Mutating a nanobody against a hemerythrin-like protein

The target is a hemerythrin-like domain-containing protein from Pseudoalteromonas, or possibly one domain of it.

Target sequence: MSNLITVYFEADHKRLDSLYLAFKHSFKEGNIKQAKAYFIAYKEGIEKHIVWEESVLFPFFEQQTGMLHGPTRVMTMEHQQVYRLNDAILACLEQQESSAAFELELEELLAGHNHKEENILYPMIDNNSNESQKAKLLLDIASLTNKP

Starting nanobody: DVQLVESGGGLVNPGGSLRLSCAASGRTVSSYGMGWFRQAPGKEREFVVAIYRNGNTLDAVSLEGRFTISRDNAKNTVYLQINSLRPEDTAVYYCASTSGEDDGFLIEEDDYAYWGQGTLVTVSS

Co-folded model of the target and the binder:
């Protein structure tokens, strides 16, 4: 069994982390317009990532394992907090108000969230899928990404 | 009234093996998420291994597969098999059970509602 699901989704987490860090750096440098642009790119990226998980990946896991009240339910609940915090931060940036408290909350949430996905959930999905199923999951996700 | 009673702890040599037991009363072990945690001297309690109600298991990656959870439904008991024991495995080991609504991840203390008293494992140095 390959670790294809883990590798794919970890790589996307790293891409999103880089966008978030670019937001933080630009903001610290006083480049507020650029910081907002990076935050929007991060926000759009992570919210698309969540759609991939909730539309394709998590339903597959639940169907394969029967675990309807386990890890994917927790991740889905945490995703709602990610949406809330993303919206709050963007609103603060648009109103030129401090978003520091929301940023701290989001950073702590994502650290724990990503740790659980990368070290537990994604490996569980890899361990409960064959190579043909992994390929199909990634093709289905690509179909979502290519929608206009 | 849910009770979890751990047993099987003791003094063991490095490289040895040990099986801990968690006898449950007041609930059926196969209907709830069950887990093992440990607390080494001076450290916070940490996740070791869990079994979901559907039988899937999860172990802490840092423990390198040396810890295995199983259950015996006829005896209403959950087991922790510890292999290749090391001095750093010295800890009080706790059995825990979920509240029953959801299993969650089973890696956090807050996932569990009922806890045993613990059993001490000492690995000689």
């Amino acid at each position: 069994m390959s670790n294809l699901i883990t590798v794919y989704f970890e790589a996307d987490h790293k891409r999103l982390d880089s966008l978030y860090l670019a937001f933080k750096h630009s903001f610290k440098e006083g480049n507020i317009k650029q910081a907002k642009a990076y935050f929007i790119a991060y926000k759009e990226g992570i919210e698309k990532h969540i759609v991939w998980e909730e539309s394709v990946l998590f339903p597959f896991f639940e169907q394969q394992t029967g675990m309807l009240h386990g890890p994917t339910r927790v991740m889905t609940m945490e995703h709602q907090q990610v949406y809330r915090l993303n919206d709050a931060i963007l609103a603060c940036l648009e109103q030129q108000e401090s978003s520091a408290a929301f940023e701290l909350e989001l950073e702590e949430l994502l650290a724990g969230h990503n740790h659980k996905e990368e070290n537990i959930l994604y490996p569980m999905i890899d361990n409960n899928s064959n190579e043909s199923q992994k390929a199909k999951l990634l093709l289905d996700i690509a179909s979502l990404t290519n929608k206009p | 009234d849910v009770q979890l009673v751990e047993s099987g702890g003791g003094l063991v040599n490095p490289g040895g093996s040990l099986r801990l037991s968690c006898a449950a009363s007041g609930r059926t072990v196969s209907s709830y998420g069950m887990g093992w945690f440990r607390q080494a001297p001076g450290k916070e309690r940490e996740f070791v291994v869990a079994i979901y109600r559907n039988g899937n298991t999860l172990d802490a990656v840092s423990l390198e597969g040396r810890f295995t959870i199983s259950r015996d439904n006829a005896k209403n008991t959950v087991y922790l098999q510890i292999n290749s024991l090391r001095p750093e495995d010295t800890a009080v080991y706790y059995c825990a059970s979920t509240s029953g609504e959801d299993d969650g991840f089973l890696i956090e203390e807050d996932d569990y509602a009922y806890w045993g008293q613990g059993t001490l494992v000492t690995v000689s140095s």

The site combines a target loop (Gly66, Met67, His69, Gly70) with helical residues Thr65, Pro71, Arg73, Val74, Met75, Lys116, Ile120, Leu121, Met124 and Asn128. Numbering is sequential along each chain, not by an antibody scheme.

All structures and outcomes here come from computation, not experiment. Each round mutates the reference, the best design so far. Mutated residues always belong to the binder, and the partners they touch belong to the target.

Round 1. Problem: Gly104 in CDR3 makes a backbone-to-backbone hydrogen bond with His69. Does p.Gly104Asn compromise predicted binding relative to the reference? Solution: Yes, it does. No reliable pose emerges, perhaps because such a close backbone approach leaves little room for a side chain.

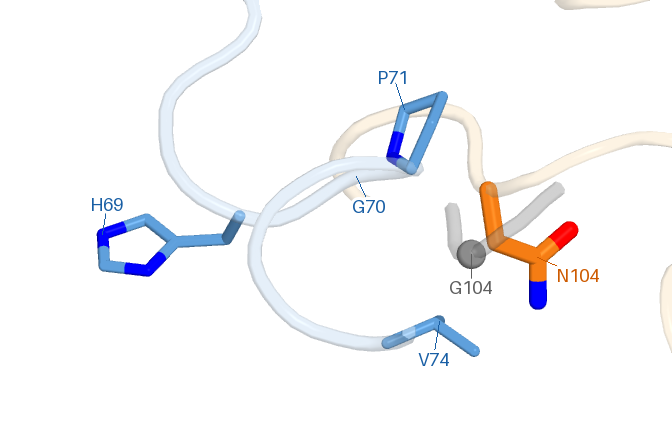
p.Gly104Asn beside target His69, Gly70, Pro71 and Val74, with the old residue gray, the new one orange and the target blue. Here and below, any dashes link polar atoms that lie close in one sampled model; a bond that most other predictions lack is treated as absent in the text.

Round 2. Problem: In CDR2, Tyr52 packs against Met67, Pro71 and Met124, while Asn54 touches Met67 and hydrogen-bonds to Thr65's backbone. In CDR3, Phe105 contacts Pro71, Val74, Met75, Lys116, Ile120 and Leu121. What would you expect from p.Tyr52Val + p.Asn54Ser + p.Phe105His? Solution: Probably weaker binding, by this prediction. The pose is uncertain. Smaller or more polar side chains may cover the greasy surface poorly, though no single mutation can be blamed.

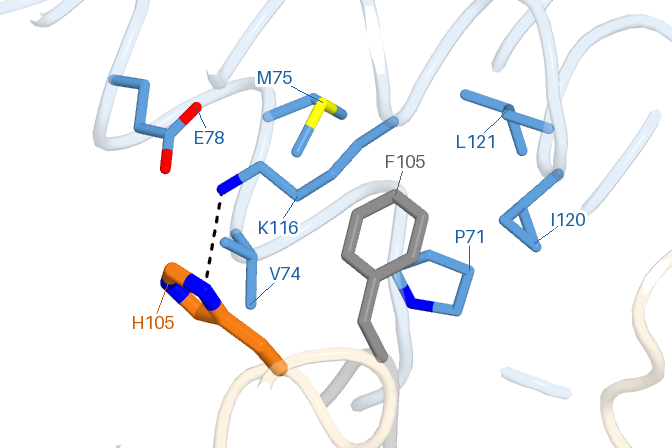
p.Phe105His among target Pro71, Val74, Met75, Lys116, Ile120 and Leu121.

Round 3. Problem: Gly104 still pairs with His69's backbone. Weaker or stronger: the binder with p.Gly104Trp? Solution: Weaker, in the model. It finds no convincing placement, and the bulky indole plausibly crowds the target loop.

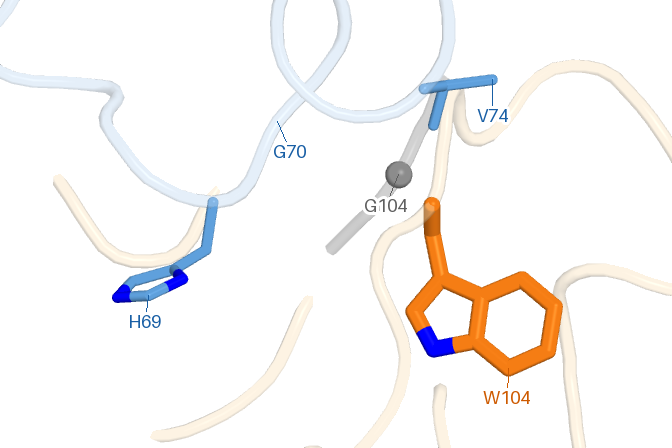
p.Gly104Trp with target His69, Gly70 and Val74.

Round 4. Problem: Asp102 in CDR3 packs against and hydrogen-bonds to His69, and forms a salt bridge with Arg73. Does p.Asp102Gly make the nanobody bind better? Solution: No, it is predicted to bind worse. The docking is doubtful. Removing the side chain may sacrifice packing and loosen CDR3.

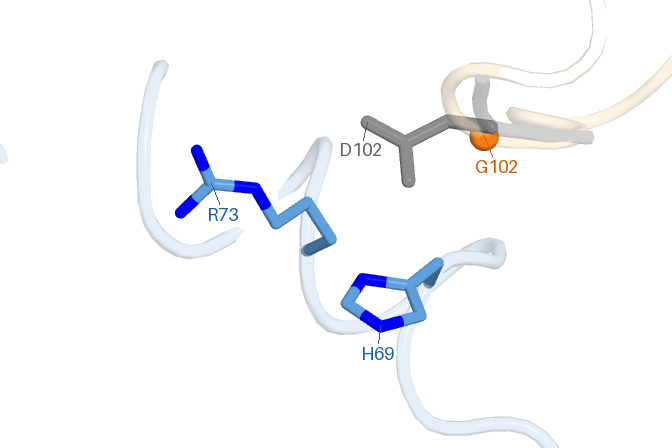
p.Asp102Gly with target His69 and Arg73.

Round 5. Problem: Tyr52 and Asn54 share Met67, with Asn54 also bonded to Thr65, while Glu101 in CDR3 grazes His69. Does p.Tyr52Phe + p.Asn54Tyr + p.Glu101Met compromise binding? Solution: Yes, the prediction is worse. Without a dependable pose, contacts cannot say which mutation is responsible.

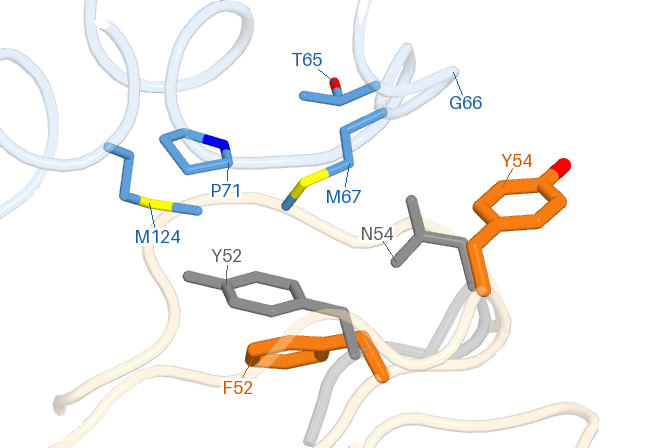
p.Asn54Tyr and p.Tyr52Phe, laid onto the reference pose, near target Thr65, Gly66, Met67, Pro71 and Met124.

Round 6. Problem: Asp102 engages His69 and Arg73. What would you expect p.Asp102Leu to do to binding? Solution: Probably nothing: the prediction is about level, and the reference stays. Leucine loses the hydrogen bond and salt bridge but packs against both partners. Set beside glycine, this suggests that packing can substitute for charge here.

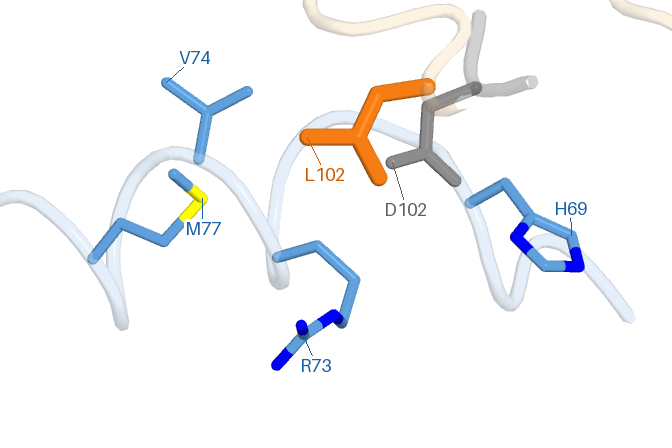
p.Asp102Leu with target His69, Arg73, Val74 and Met77.

Round 7. Problem: Return to Gly104 and its bond to His69. Weaker or stronger with p.Gly104Met? Solution: Weaker, as computed. No trustworthy pose appears, so even a flexible side chain seems hard to accommodate.

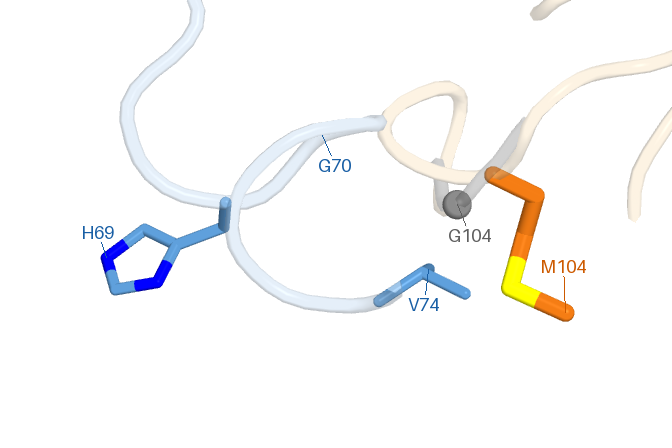
p.Gly104Met with target His69, Gly70 and Val74.

Round 8. Problem: p.Gly104Ala adds one methyl group at that same His69 contact. Does it improve binding? Solution: No, predicted binding falls. The placement is again uncertain. Either space is very tight or the loop needs a backbone shape that glycine adopts most easily.

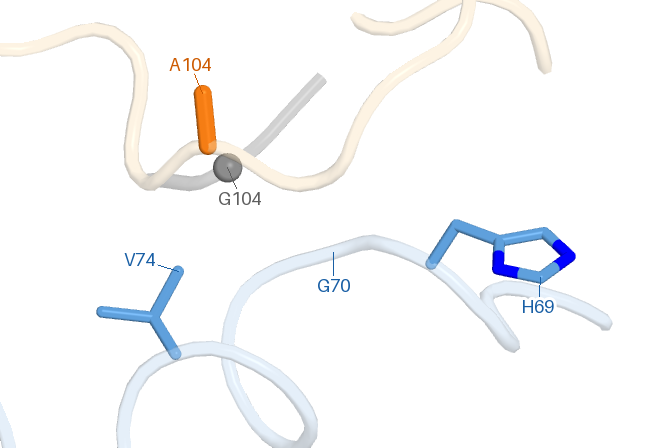
p.Gly104Ala with target His69, Gly70 and Val74.

Round 9. Problem: Asn54 bonds to Thr65's backbone and rests on Met67. Does p.Asn54Gln compromise binding? Solution: No, it is a predicted improvement and becomes the reference. Glutamine bonds to Gly66's backbone instead and packs against Gly66 and Met67. The extra methylene likely lets the amide reach a better-placed partner.

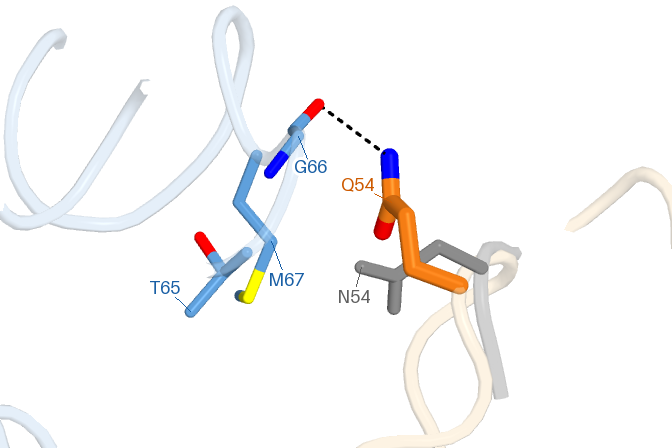
p.Asn54Gln with target Thr65, Gly66 and Met67.

Round 10. Problem: Phe105 now sits among Pro71, Val74, Met75, Lys116 and Ile120. What would you expect from p.Phe105Arg? Solution: Much weaker predicted binding. No credible pose remains. A positive charge probably suits this largely hydrophobic patch badly, especially beside Lys116.

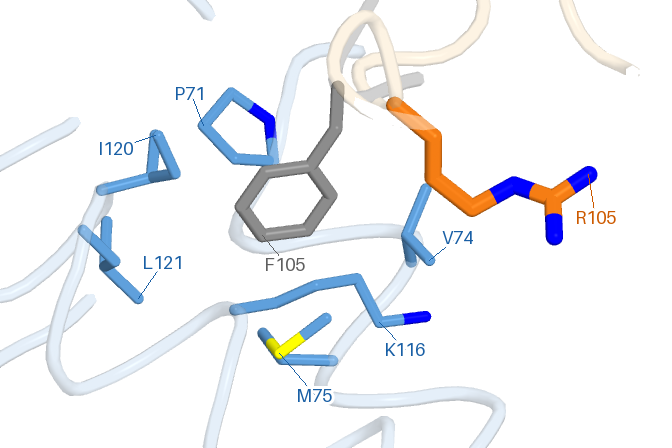
p.Phe105Arg among target Pro71, Val74, Met75, Lys116, Ile120 and Leu121.

Round 11. Problem: Leu58 in CDR2 leans on Ile120. Weaker or stronger with p.Leu58Met? Solution: Weaker, the model says. Methionine also touches Ile120, so the contacts do not explain the drop.

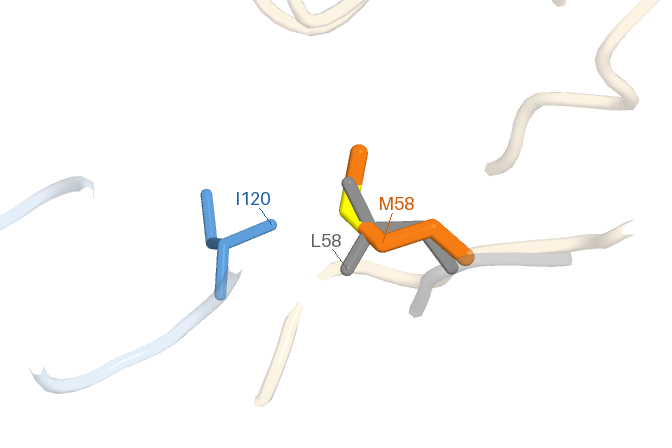
p.Leu58Met with target Ile120.

Round 12. Problem: In this reference, Asn56 in CDR2 only brushes Thr65, Met67, Met124 and Asn128. Does p.Asn56Ile make it bind better? Solution: Yes, predicted binding rises, and this becomes the reference. Isoleucine packs against Thr65, apparently turning a loose polar contact into a snug nonpolar one.

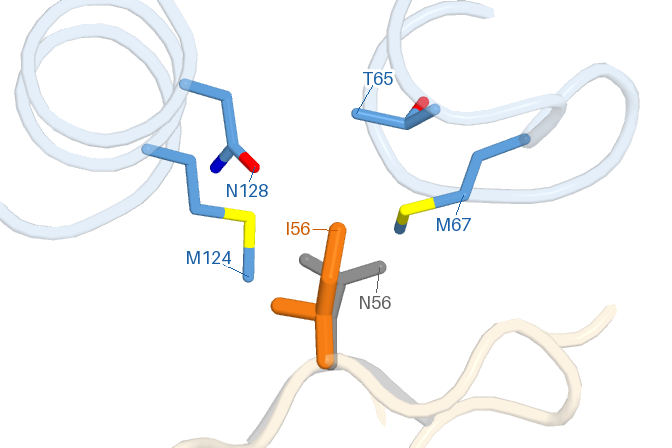
p.Asn56Ile with target Thr65, Met67, Met124 and Asn128.

Round 13. Problem: Tyr52 covers Met67, Pro71 and Met124, Gln54 bonds to Gly66, and Ile107 in CDR3 packs against Ile120. Does p.Tyr52Phe + p.Gln54Asn + p.Ile107Gly compromise binding? Solution: Yes, severely, in the prediction. Phe52 keeps the same partners, Asn54 returns to Thr65, and Gly107 scarcely reaches Ile120, although binder Glu108 gains contact with Lys116. Undoing round 9 and losing the isoleucine's packing may both contribute, but the effects are not separated.

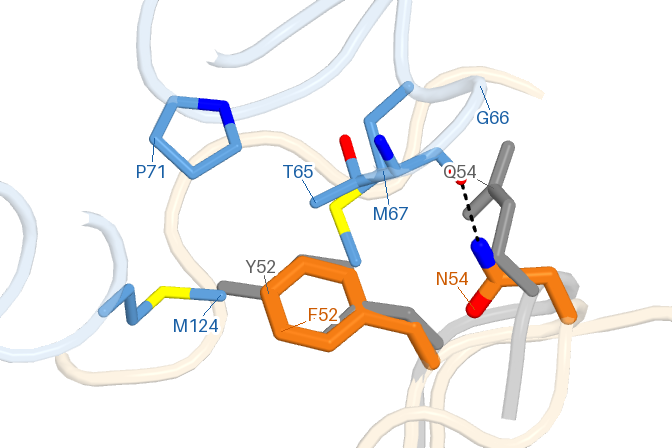
p.Tyr52Phe and p.Gln54Asn with target Thr65, Gly66, Met67, Pro71 and Met124.

Round 14. Problem: Leu58 touches Ile120, while Gly33 in CDR1 and Ala113 in CDR3 have no lasting target contact. What would you expect from p.Gly33Ser + p.Leu58Asn + p.Ala113Asp? Solution: Stronger predicted binding, and all three carry forward. Asn58 packs against Met124, and binder Glu101 gains packing on His69. Ser33 and Asp113 still make no steady contact. They might influence loop shape, but the credit belongs to the set.

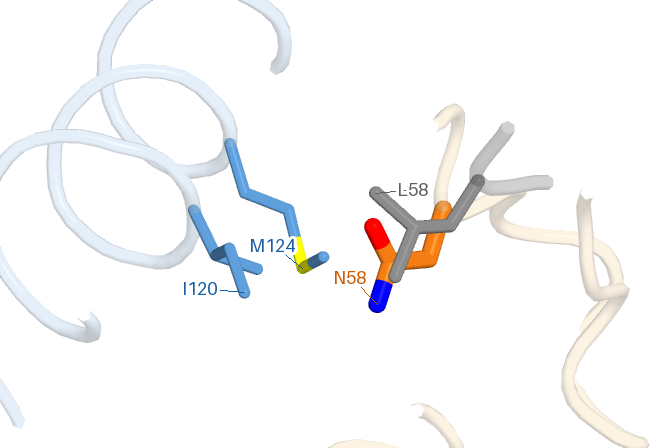
p.Leu58Asn with target Ile120 and Met124.

Round 15. Problem: Gly104 keeps its His69 backbone bond in the new reference. Weaker or stronger with p.Gly104Arg? Solution: Far weaker, as modelled. The pose is unreliable, consistent with the apparent intolerance of side chains here.

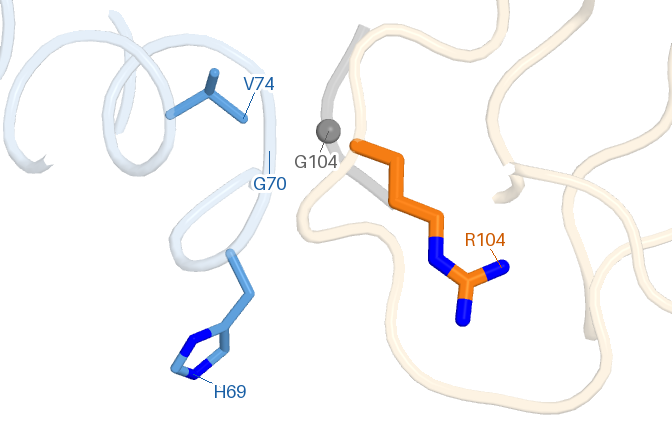
p.Gly104Arg with target His69, Gly70 and Val74.

Round 16. Problem: Asp103 in CDR3 also pairs backbone to backbone with His69. Does p.Asp103Tyr make it bind better? Solution: No, it is expected to bind worse. Tyrosine packs against Arg73 and Val74, but the backbone bond disappears, as does Asp102's salt bridge with Arg73. The ring seems to gain contact by displacing the loop.

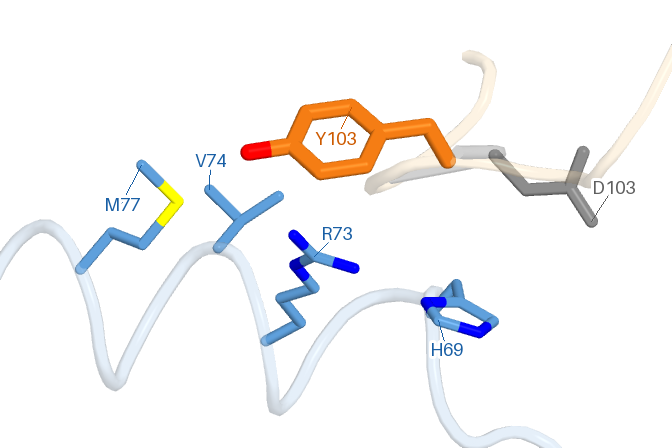
p.Asp103Tyr with target His69, Arg73, Val74 and Met77.

Round 17. Problem: Glu101 now bonds to and packs against His69, Asp102 pairs with Arg73, and Ile107 meets Ile120. Does p.Glu101Tyr + p.Asp102Pro + p.Ile107Leu compromise binding? Solution: Yes, the predicted loss is large. No dependable pose results. Proline may distort CDR3 just as two acidic contacts vanish, though no mutation is isolated.

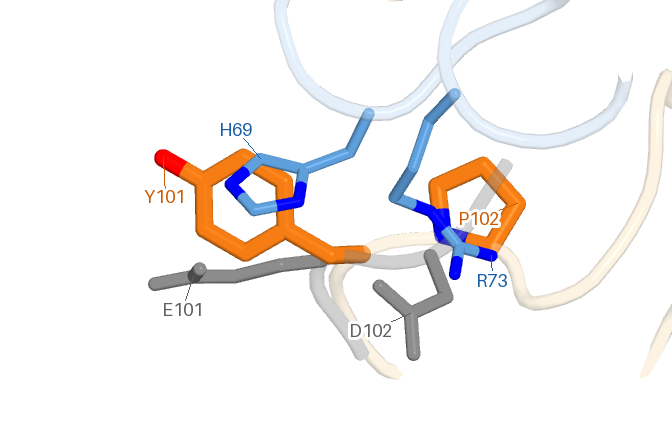
p.Glu101Tyr and p.Asp102Pro, laid onto the reference pose, near target His69 and Arg73.

The best design comes from round 14 and carries p.Gly33Ser + p.Asn54Gln + p.Asn56Ile + p.Leu58Asn + p.Ala113Asp. Its predicted binding is far better than the start's, with moderate confidence in the modelled interface.

Final nanobody: DVQLVESGGGLVNPGGSLRLSCAASGRTVSSYSMGWFRQAPGKEREFVVAIYRQGITNDAVSLEGRFTISRDNAKNTVYLQINSLRPEDTAVYYCASTSGEDDGFLIEEDDYDYWGQGTLVTVSS

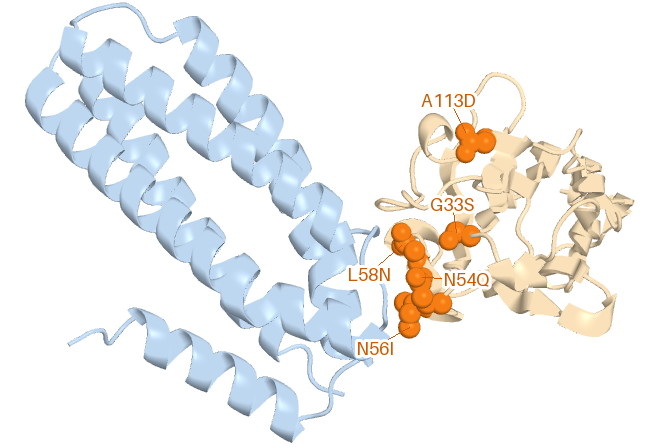
The final complex, with the target pale blue, the binder pale orange and side chains that differ from the start as orange spheres.

What does this target want? The predictions favor a CDR3 that lies close along target His69, held by the backbones of binder Asp103 and Gly104. Beside them, Glu101 bonds to His69 and Asp102 pairs with Arg73, although leucine does about as well at 102 in the starting design. Aromatic Phe105 covers the hydrophobic patch around target Val74, Met75 and Ile120, and Ile107 adds packing on Ile120.

In CDR2, the predictions favor glutamine at 54 to reach the backbone of target Gly66, and isoleucine at 56 against Thr65 and Met67. Tyr52 covers Met67, Pro71 and Met124, but is never mutated alone. Asn58 is supported only together with Ser33 and Asp113.

The changes to avoid, by these predictions, are replacing Gly104, even with alanine, and introducing arginine at 105, tyrosine at 103, glycine at 102 or methionine at 58.